# Design review: a minibinder against the PPPDE domain of At4g17486

The surface under review lies on the PPPDE domain of the DeSI-like protein At4g17486 from Arabidopsis thaliana. It spans helices, strands and loops, mixing aliphatic and aromatic side chains with polar and charged ones.

Target sequence: TPVYLNVYDLTPVNNYLYWFGIGIFHSGIEAHNLEYCYGAHEYPTSGVYEVEPRNCPGFIFRRSVLLGTTSMSRSDFRSYMEKLSRKYHGDTYHLIAKNCNHFTEEVCLQLTGKPIPGWINRLARVGSFCNCLLPESI

The starting minibinder had 74 residues and could not be placed on the target with confidence.

Starting sequence: NIYDKMIAIINKKILKQMKKLGKNVDRLKRAGGDKKLRKETIIEIMIVLRNLVKLAEKLLLVRLKKYAGKIKHD

Predicted structure:
Amino acid sequence: TPVYLNVYDLTPVNNYLYWFGIGIFHSGIEAHNLEYCYGAHEYPTSGVYEVEPRNCPGFIFRRSVLLGTTSMSRSDFRSYMEKLSRKYHGDTYHLIAKNCNHFTEEVCLQLTGKPIPGWINRLARVGSFCNCLLPESI
Amino acid sequence: NIYDKMIAIINKKILKQMKKLGKNVDRLKRAGGDKKLRKETIIEIMIVLRNLVKLAEKLLLVRLKKYAGKIKHD
């Protein structure tokens, strides 16, 4: 069964950011005609959501990327996601440290042994690096 | 609604930072071997990138709140 990464834009301004090799993206993992993604809310309960593939509310679908294949059944996939959701609470969401793309990267690594495409999380990585290096006084 | 206004304001701020980024990238290209100008320009670029990350966080939170509000209305 194919496993897809569905990538969404948070803003139409990504068209300009893309020229600099960066963007503000959301992603979800699709298999068995199900898509799972991680989002923020106020409670210490799961932030992992099941949505219609390529149709995550509030985001603009950009593209789908084939990650590989899985031997998991639809039932096993749901069980895996439920287990993983205990690590991904809605109130622990953080754009740089723990976002939707970290969730999808963990799933991608587990299922394929490879990370998600690097351009998806590049802005967050660059931002973290810049924040550590910038002089406080300047 | 209020969330749509917030999203529009944040998108305008992102565009402003992108204009700054473009100007500073051009400045870096023009700097040649001027080490002082290059260092100053790189610092400005780093500030823009940090600001972009903060704006992205705000945008995501506003979009998630908009979506959560719609769920509560059945």

All structures and binding outcomes here came from prediction, and none was measured. Each mutant was made from the best design so far, called the incumbent, and compared with it. Mutations always refer to the binder.

## The C-terminal residue

Leucine in place of Asp74 brought a large gain in predicted affinity. The binder now took a defined pose, with Leu74 lying against the target's Tyr36, Val48, Arg78, Met81 and Glu82 and making a backbone-to-backbone hydrogen bond with Val48. This partly hydrophobic pocket probably suited leucine because burying an aspartate means stripping water from a charge. The mutant became the incumbent.

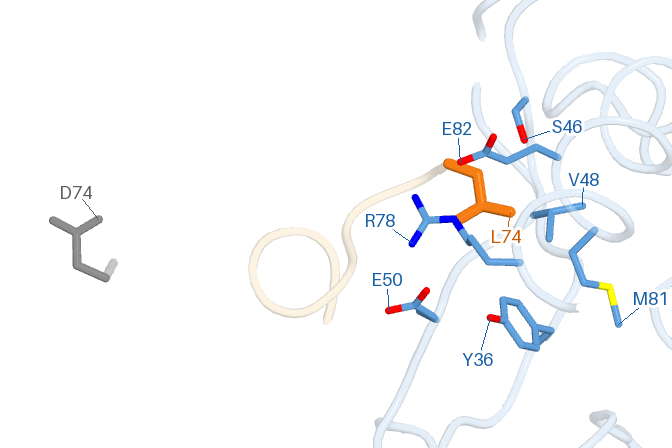
Leucine (orange) in place of Asp74 (gray, from the old binder laid onto the new pose), with target residues including Tyr36, Val48 and Met81 in blue. The close-ups each come from a single predicted structure, whose polar contacts are dashed; only those that persist from model to model count as bonds in the text.

## The helical face and the tail

With phenylalanine in place of both Met18 and Ala56, and asparagine in place of His73, predicted binding was weaker than in the incumbent. Phe18 kept methionine's target partners, Tyr16, Leu17 and Phe20. Where Ala56 had met only the target's Ile24, Phe56 also reached Leu10, Thr11, Leu17 and Leu123. Asn73 exchanged histidine's packing for hydrogen bonds to the target backbone from Ser46 to Val48. The binder's Leu21 and Val25 lost the target's Phe20, so added bulk may have displaced the first helix, though no single mutation could be blamed.

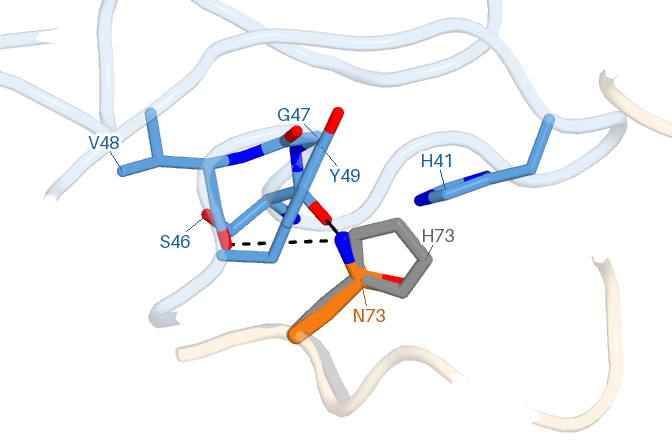
Asparagine in place of His73, beside the target's His41 and Ser46 to Tyr49.

The form with glutamate in place of Leu59 gripped the target less tightly in the model. Leucine, on the second helix, had rested against the target's Leu10 and Thr11, whereas glutamate kept only Leu10, and contacts along the first helix shifted. A carboxylate was probably a poor cover for that hydrophobic side chain.

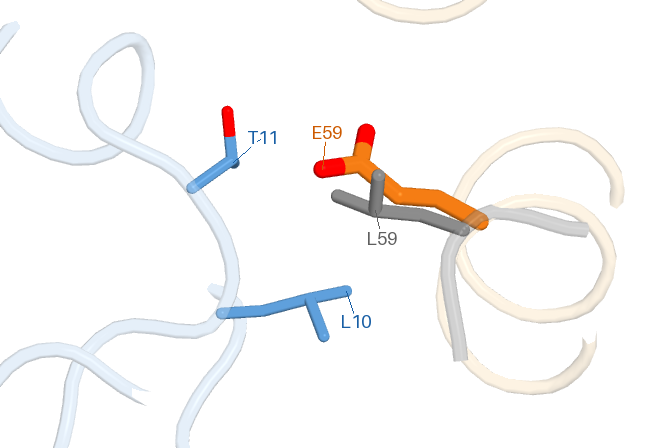
Glutamate in place of Leu59, with the target's Leu10 and Thr11.

Serine in place of Lys70 and histidine in place of Leu74 rendered the binder less potent in predicted binding. Serine only grazed the target's Pro57, on which lysine had rested. His74 kept the backbone bond to the target's Val48 and hydrogen-bonded to Glu50, but gave up Tyr36, Arg78, Met81 and Glu82. Vacating that pocket was a plausible cause, although the serine may have contributed.

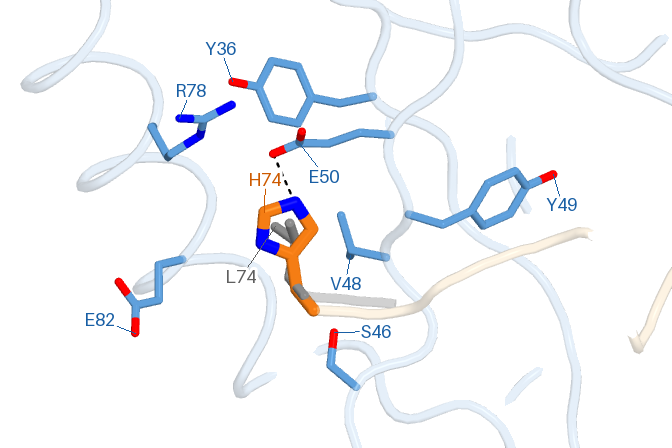
Histidine in place of Leu74, with target residues including Tyr36, Val48, Glu50 and Arg78.

In the mutant with phenylalanine in place of Met18, methionine in place of Ile71 and aspartate in place of Lys72, predicted binding was preserved. Phe18 had the same partners as methionine, Met71 added the target's Pro57 to an existing contact with Tyr49, and Asp72 paired its backbone with that of the target's Glu50. These additions brought no net advantage, and the incumbent stayed.

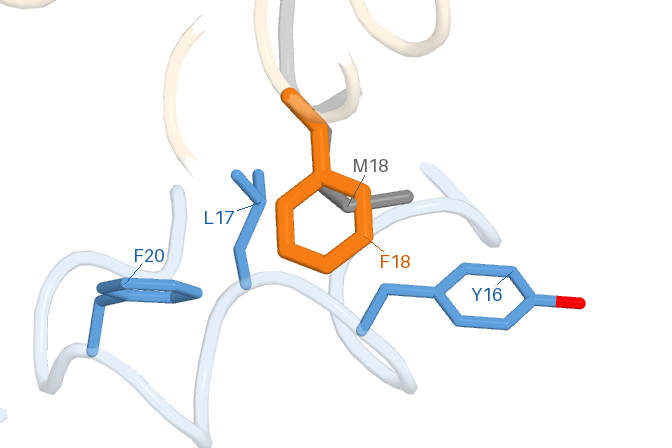
Phenylalanine in place of Met18, beside the target's Tyr16, Leu17 and Phe20.

## Along the second helix

By the model's reckoning, the mutant with aspartate in place of Ala56 and valine in place of Leu60 was a far weaker binder than the incumbent. It had no reliable pose from which to read new contacts. Previously, Ala56 had faced the target's Ile24, and Leu60 had lain against its Leu10, Phe59 and Tyr93. A charge in this hydrophobic region, a shorter side chain less suited to a helix, or both could have been responsible.

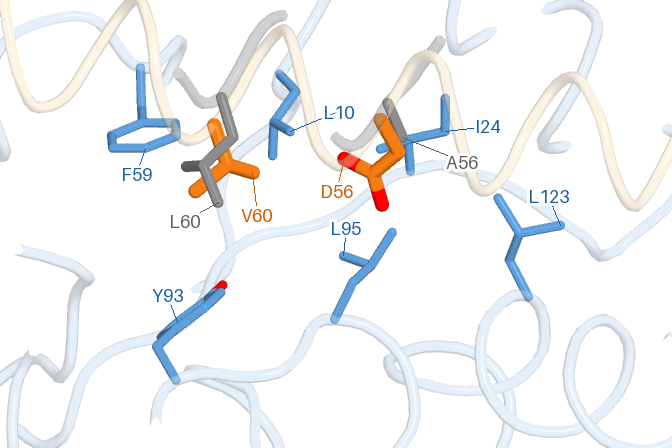
Aspartate in place of Ala56 and valine in place of Leu60, with target residues including Leu10, Ile24, Phe59 and Tyr93.

Alanine in place of Met18, phenylalanine in place of Leu49 and methionine in place of Leu60 gave a gain in predicted affinity. Ala18 released the target's Phe20 but kept Tyr16 and Leu17. Phe49 retained the target's Val126 and Cys130 and extended to Ile22, while Met60 kept leucine's partners. The ring's wider hydrophobic reach may have helped, but this comparison did not separate the mutations. All three were carried forward.

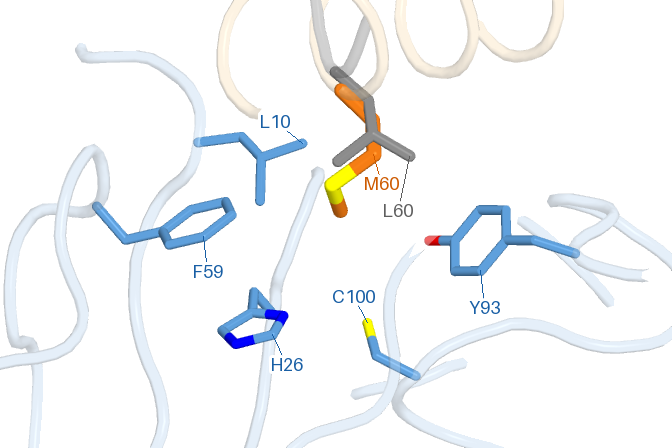
Methionine in place of Leu60, among the target's Leu10, His26, Phe59, Tyr93 and Cys100.

With arginine in place of Leu61 and isoleucine in place of Arg63, modelled binding was stronger than in the incumbent. Leu61 had hardly reached the target's Ala40; arginine lay against it and hydrogen-bonded to the backbone of the target's Tyr93. Ile63 gave up hydrogen bonds to the target backbone at Leu10 and Gly58, but covered Phe59 as well as Gly58. Nearby, the binder's Met60 gained the target's His26, and its Leu64 gained the target's Tyr49 and Phe59. The pair seemed to put polar and hydrophobic groups where each fitted better, and both joined the incumbent.

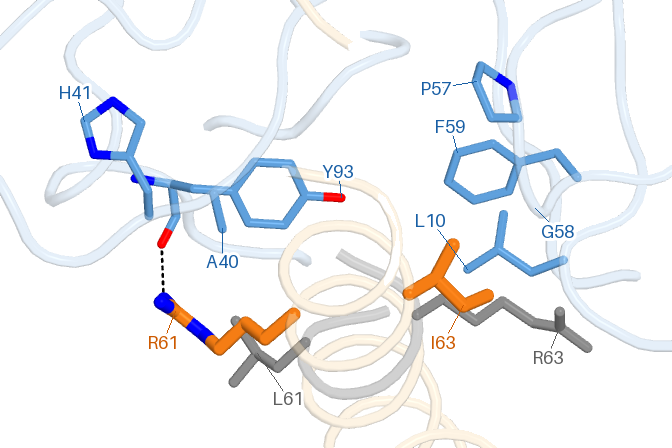
Arginine in place of Leu61 and isoleucine in place of Arg63, with target residues including Ala40, Gly58, Phe59 and Tyr93.

The form with isoleucine in place of Leu52, aspartate in place of Glu57 and methionine in place of Leu64 was predicted to grip about as tightly as the incumbent. Ile52 settled against the target's Leu123, and Asp57 preserved the hydrogen bond to the backbone of its Leu95. Met64 held the target's Gly39 and Tyr49 but lost Ala40 and Phe59. These conservative mutations may have mattered little or offset one another, and none was kept.

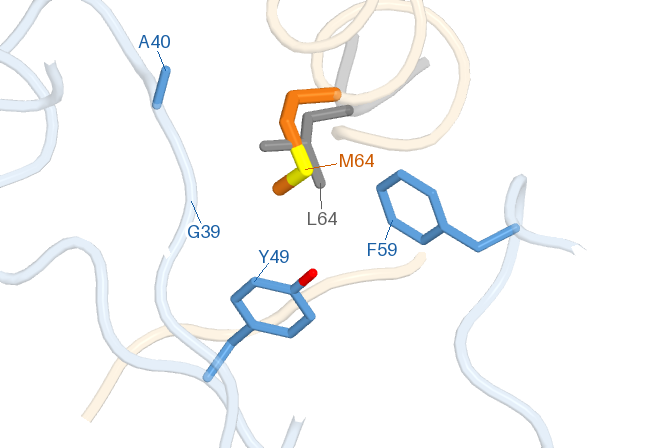
Methionine in place of Leu64, with the target's Gly39, Ala40, Tyr49 and Phe59.

## The tail and the neighbouring target strand

Tyrosine in place of His73 left the binder neither more nor less potent in predicted binding. Both rings lay against the target's His41, Gly47 and Tyr49, which suggested that either flat side chain could cover this spot. Histidine was retained.

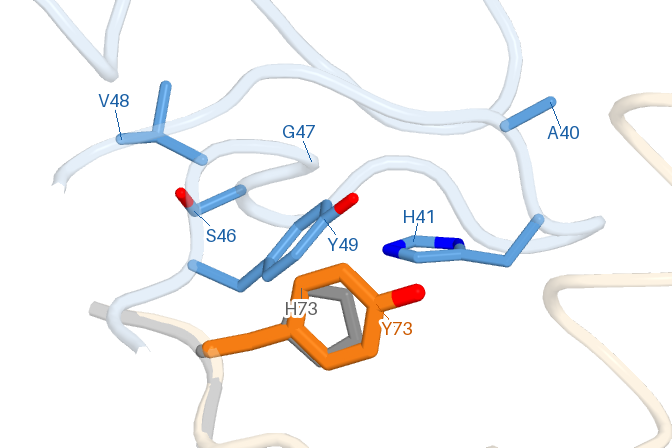
Tyrosine in place of His73, with target residues including His41, Gly47 and Tyr49.

In the mutant with glutamate in place of Lys72, computed binding was essentially unchanged. The backbone hydrogen bond to the target's Glu50 disappeared, leaving only glancing contact with Val48 to Glu50, while the binder's His73 picked up the target's Ser46 and Val48. Neither the positive charge nor that bond appeared essential, and the incumbent stood.

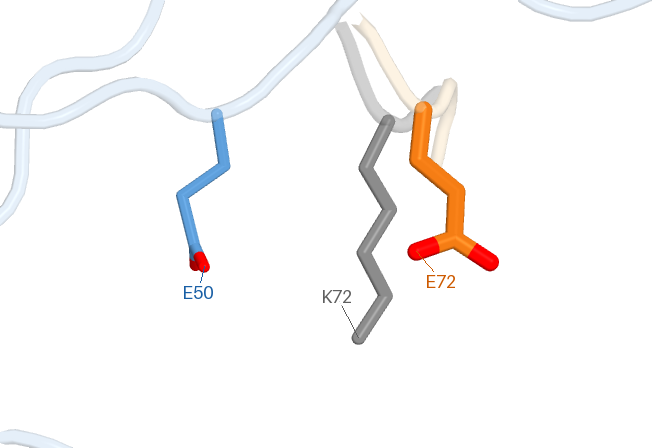
Glutamate in place of Lys72, beside the target's Glu50.

The model judged the mutant with leucine in place of Phe49, methionine in place of Leu64 and arginine in place of Lys72 about as good a binder as the incumbent. Leu49 lost the target's Ile22, Met64 again lost its Ala40 and Phe59, and Arg72 kept the backbone bond to its Glu50. The mutations were not adopted, but the result cautioned against crediting the earlier gain to Phe49 alone.

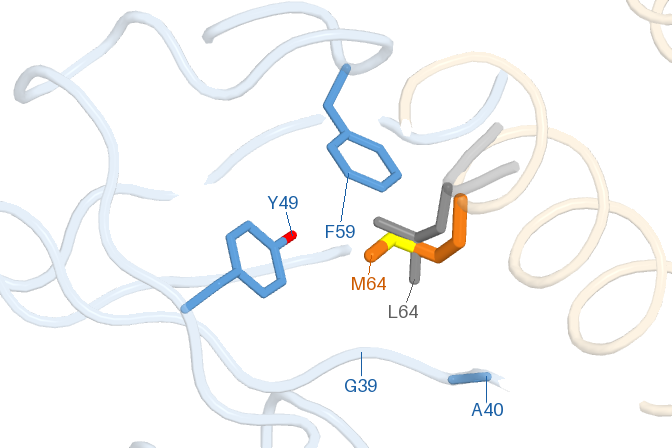
Methionine in place of Leu64, near the target's Gly39, Ala40, Tyr49 and Phe59.

## Polar contacts beside the helical face

Isoleucine in place of Asn11, histidine in place of Arg50 and tryptophan in place of Arg61 led to a loss of predicted affinity. Ile11 touched the target's Thr11 without asparagine's hydrogen bond. His50 stayed on the target's Leu134 but bonded to Asn131 instead of the Ile138 backbone. Trp61 lay against the target's Ala40 and His41, with no bond to Tyr93. Any of these lost hydrogen bonds could have outweighed the new contacts.

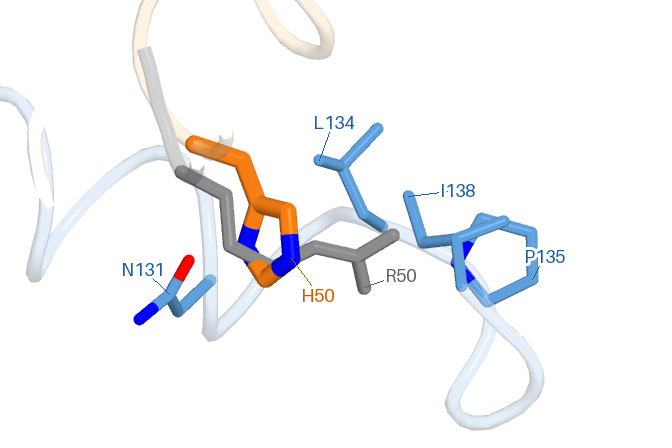
Histidine in place of Arg50, with the target's Asn131, Leu134, Pro135 and Ile138.

With methionine in place of Ala56, tyrosine in place of Arg61 and arginine in place of Lys72, predicted binding was far weaker than in the incumbent. Met56 added the target's Leu10 to Ile24 and Leu95. Tyr61 lost the target's Ala40 and Tyr93 and merely brushed Glu42, and the binder's Glu57 lost its bond to the target's Leu95. Arg72 kept its backbone bond and had been tolerated before, so crowding at position 56, the loss of Arg61, or both seemed likelier causes.

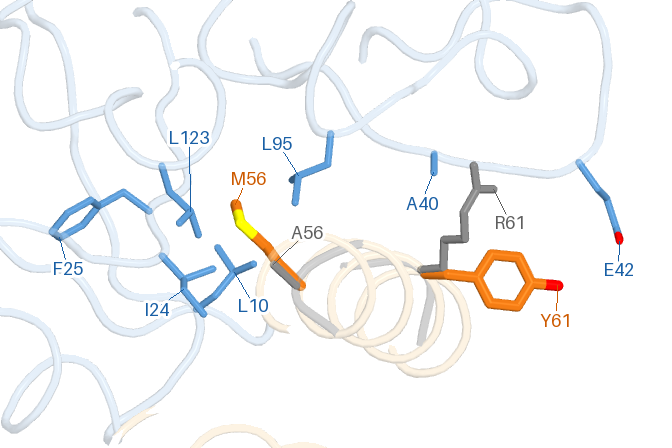
Methionine in place of Ala56 and tyrosine in place of Arg61, with target residues including Leu10, Ile24, Ala40, Glu42 and Leu95.

The form with methionine in place of Arg50, phenylalanine in place of Lys72 and alanine in place of His73 held the target less tightly in the model. Met50 spread across the target's Ile96, Gly127, Cys130, Asn131 and Leu134 but lacked the hydrogen bond to Ile138. Phe72 lost the backbone bond to the target's Glu50, and Ala73 touched its Ser46 instead of His41, Gly47 and Tyr49. Broader packing at one position apparently failed to repay the combined losses.

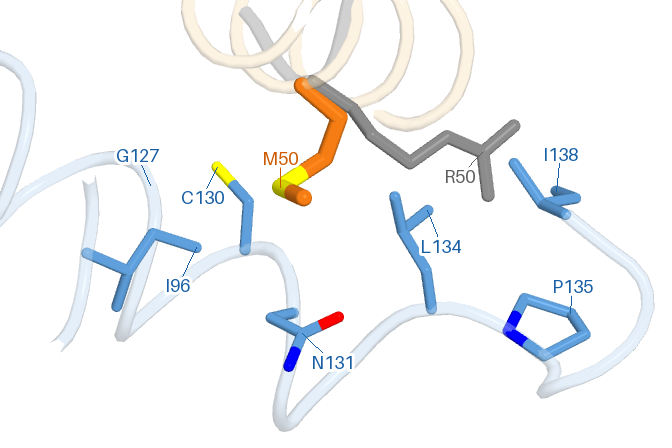
Methionine in place of Arg50, with target residues including Ile96, Cys130, Leu134 and Ile138.

## Hydrophobic contacts of both helices

Glycine in place of Val53 made the binder less potent in predicted binding. Valine had sat among the target's Leu95, Ile96 and Leu123, whereas glycine scarcely reached the two leucines and lost Ile96. Removing the side chain probably left a cavity and may also have loosened the helix.

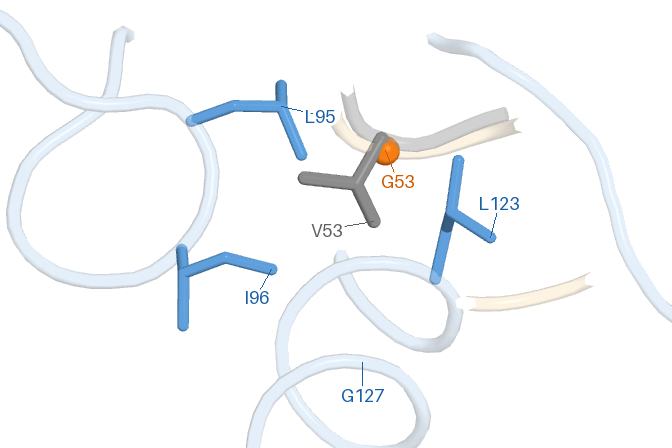
Glycine in place of Val53, with the target's Leu95, Ile96, Leu123 and Gly127.

In the mutant with leucine in place of Ile14, predicted binding was maintained. Leucine kept the target's Val13 and Ile24 and added Thr11, while the binder's Leu15 lost Val13. Farther away, the binder's Arg50 moved its hydrogen bonding from the target backbone at Ile138 to Glu136 and Ser137. Either isomer seemed adequate, and isoleucine stayed.

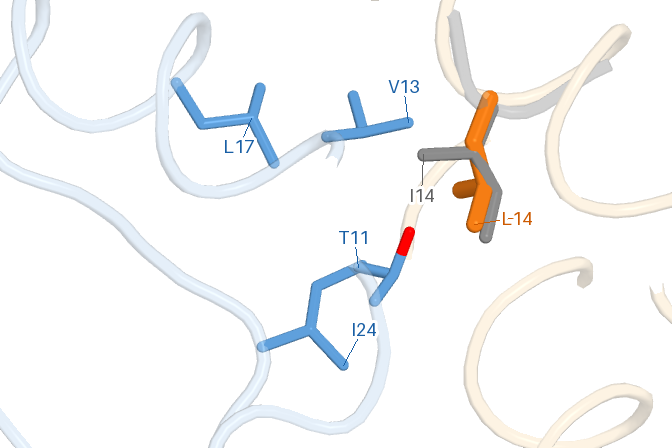
Leucine in place of Ile14, with the target's Thr11, Val13, Leu17 and Ile24.

By the model's estimate, the mutant with glutamine in place of Val53 was a weaker binder than the incumbent. Glutamine kept the target's Ile96 and Leu123, reached Gly127 and hydrogen-bonded to the Leu123 backbone, but lost Leu95. Taken with the glycine result, this suggested a site suited to a compact hydrophobic side chain, where a hydrogen bond did not repay burying an amide.

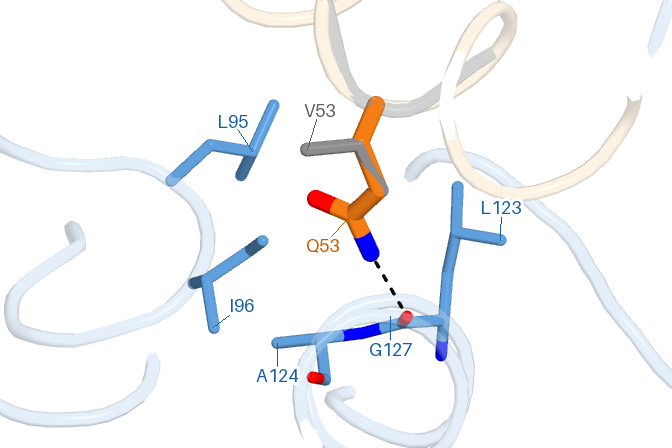
Glutamine in place of Val53, with the target's Leu95, Ile96, Leu123, Ala124 and Gly127.

Leucine in place of Ile14 and tyrosine in place of Phe49 left predicted affinity about level with the incumbent's. Leu14 again added the target's Thr11, and the new tyrosine met the target's Ile22, Val126 and Cys130 just as phenylalanine had. Its hydroxyl appeared to be tolerated without benefit, and neither mutation was kept.

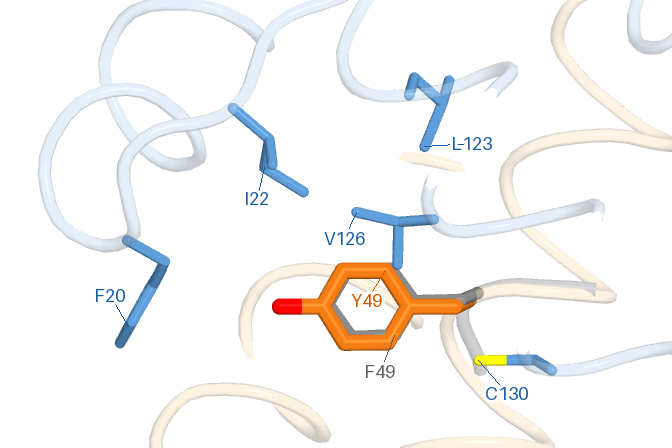
Tyrosine in place of Phe49, with target residues including Ile22, Val126 and Cys130.

## The interface as a whole

The best design carried alanine in place of Met18, phenylalanine in place of Leu49, methionine in place of Leu60, arginine in place of Leu61, isoleucine in place of Arg63 and leucine in place of Asp74. It had a confidently modelled interface and was predicted to bind far better than the start.

Final sequence: NIYDKMIAIINKKILKQAKKLGKNVDRLKRAGGDKKLRKETIIEIMIVFRNLVKLAEKLMRVILKKYAGKIKHL

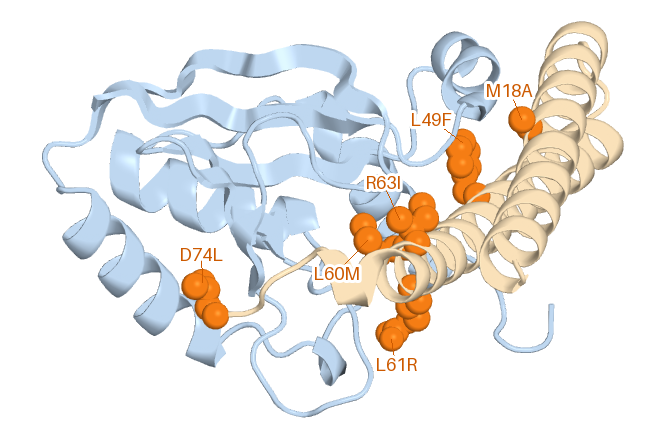
The final complex, with the target in pale blue, the binder in pale orange and the side chains that differ from the start as orange spheres.

The predictions most clearly favored hydrophobic side chains at three binder positions, each tested alone: leucine at 74 in the pocket by the target's Tyr36, Val48 and Met81, valine at 53 against its Leu95, Ile96 and Leu123, and leucine at 59 over its Leu10. With less certainty, because the mutations came in groups, they favored alanine at 56, methionine or leucine at 60, isoleucine at 63, and arginines at 50 and 61 that could reach the target backbone.

The models allowed more freedom elsewhere on the binder, accepting isoleucine or leucine at 14, leucine or an aromatic ring at 49, either charge at 72, and histidine or tyrosine at 73. They argued against acidic residues at 59 and 74, against glycine or glutamine at 53, and probably against bulk or charge at 56 and aromatic rings at 61. Overall, they favored side chains that matched the size and polarity of the target surface over those that simply touched more of it.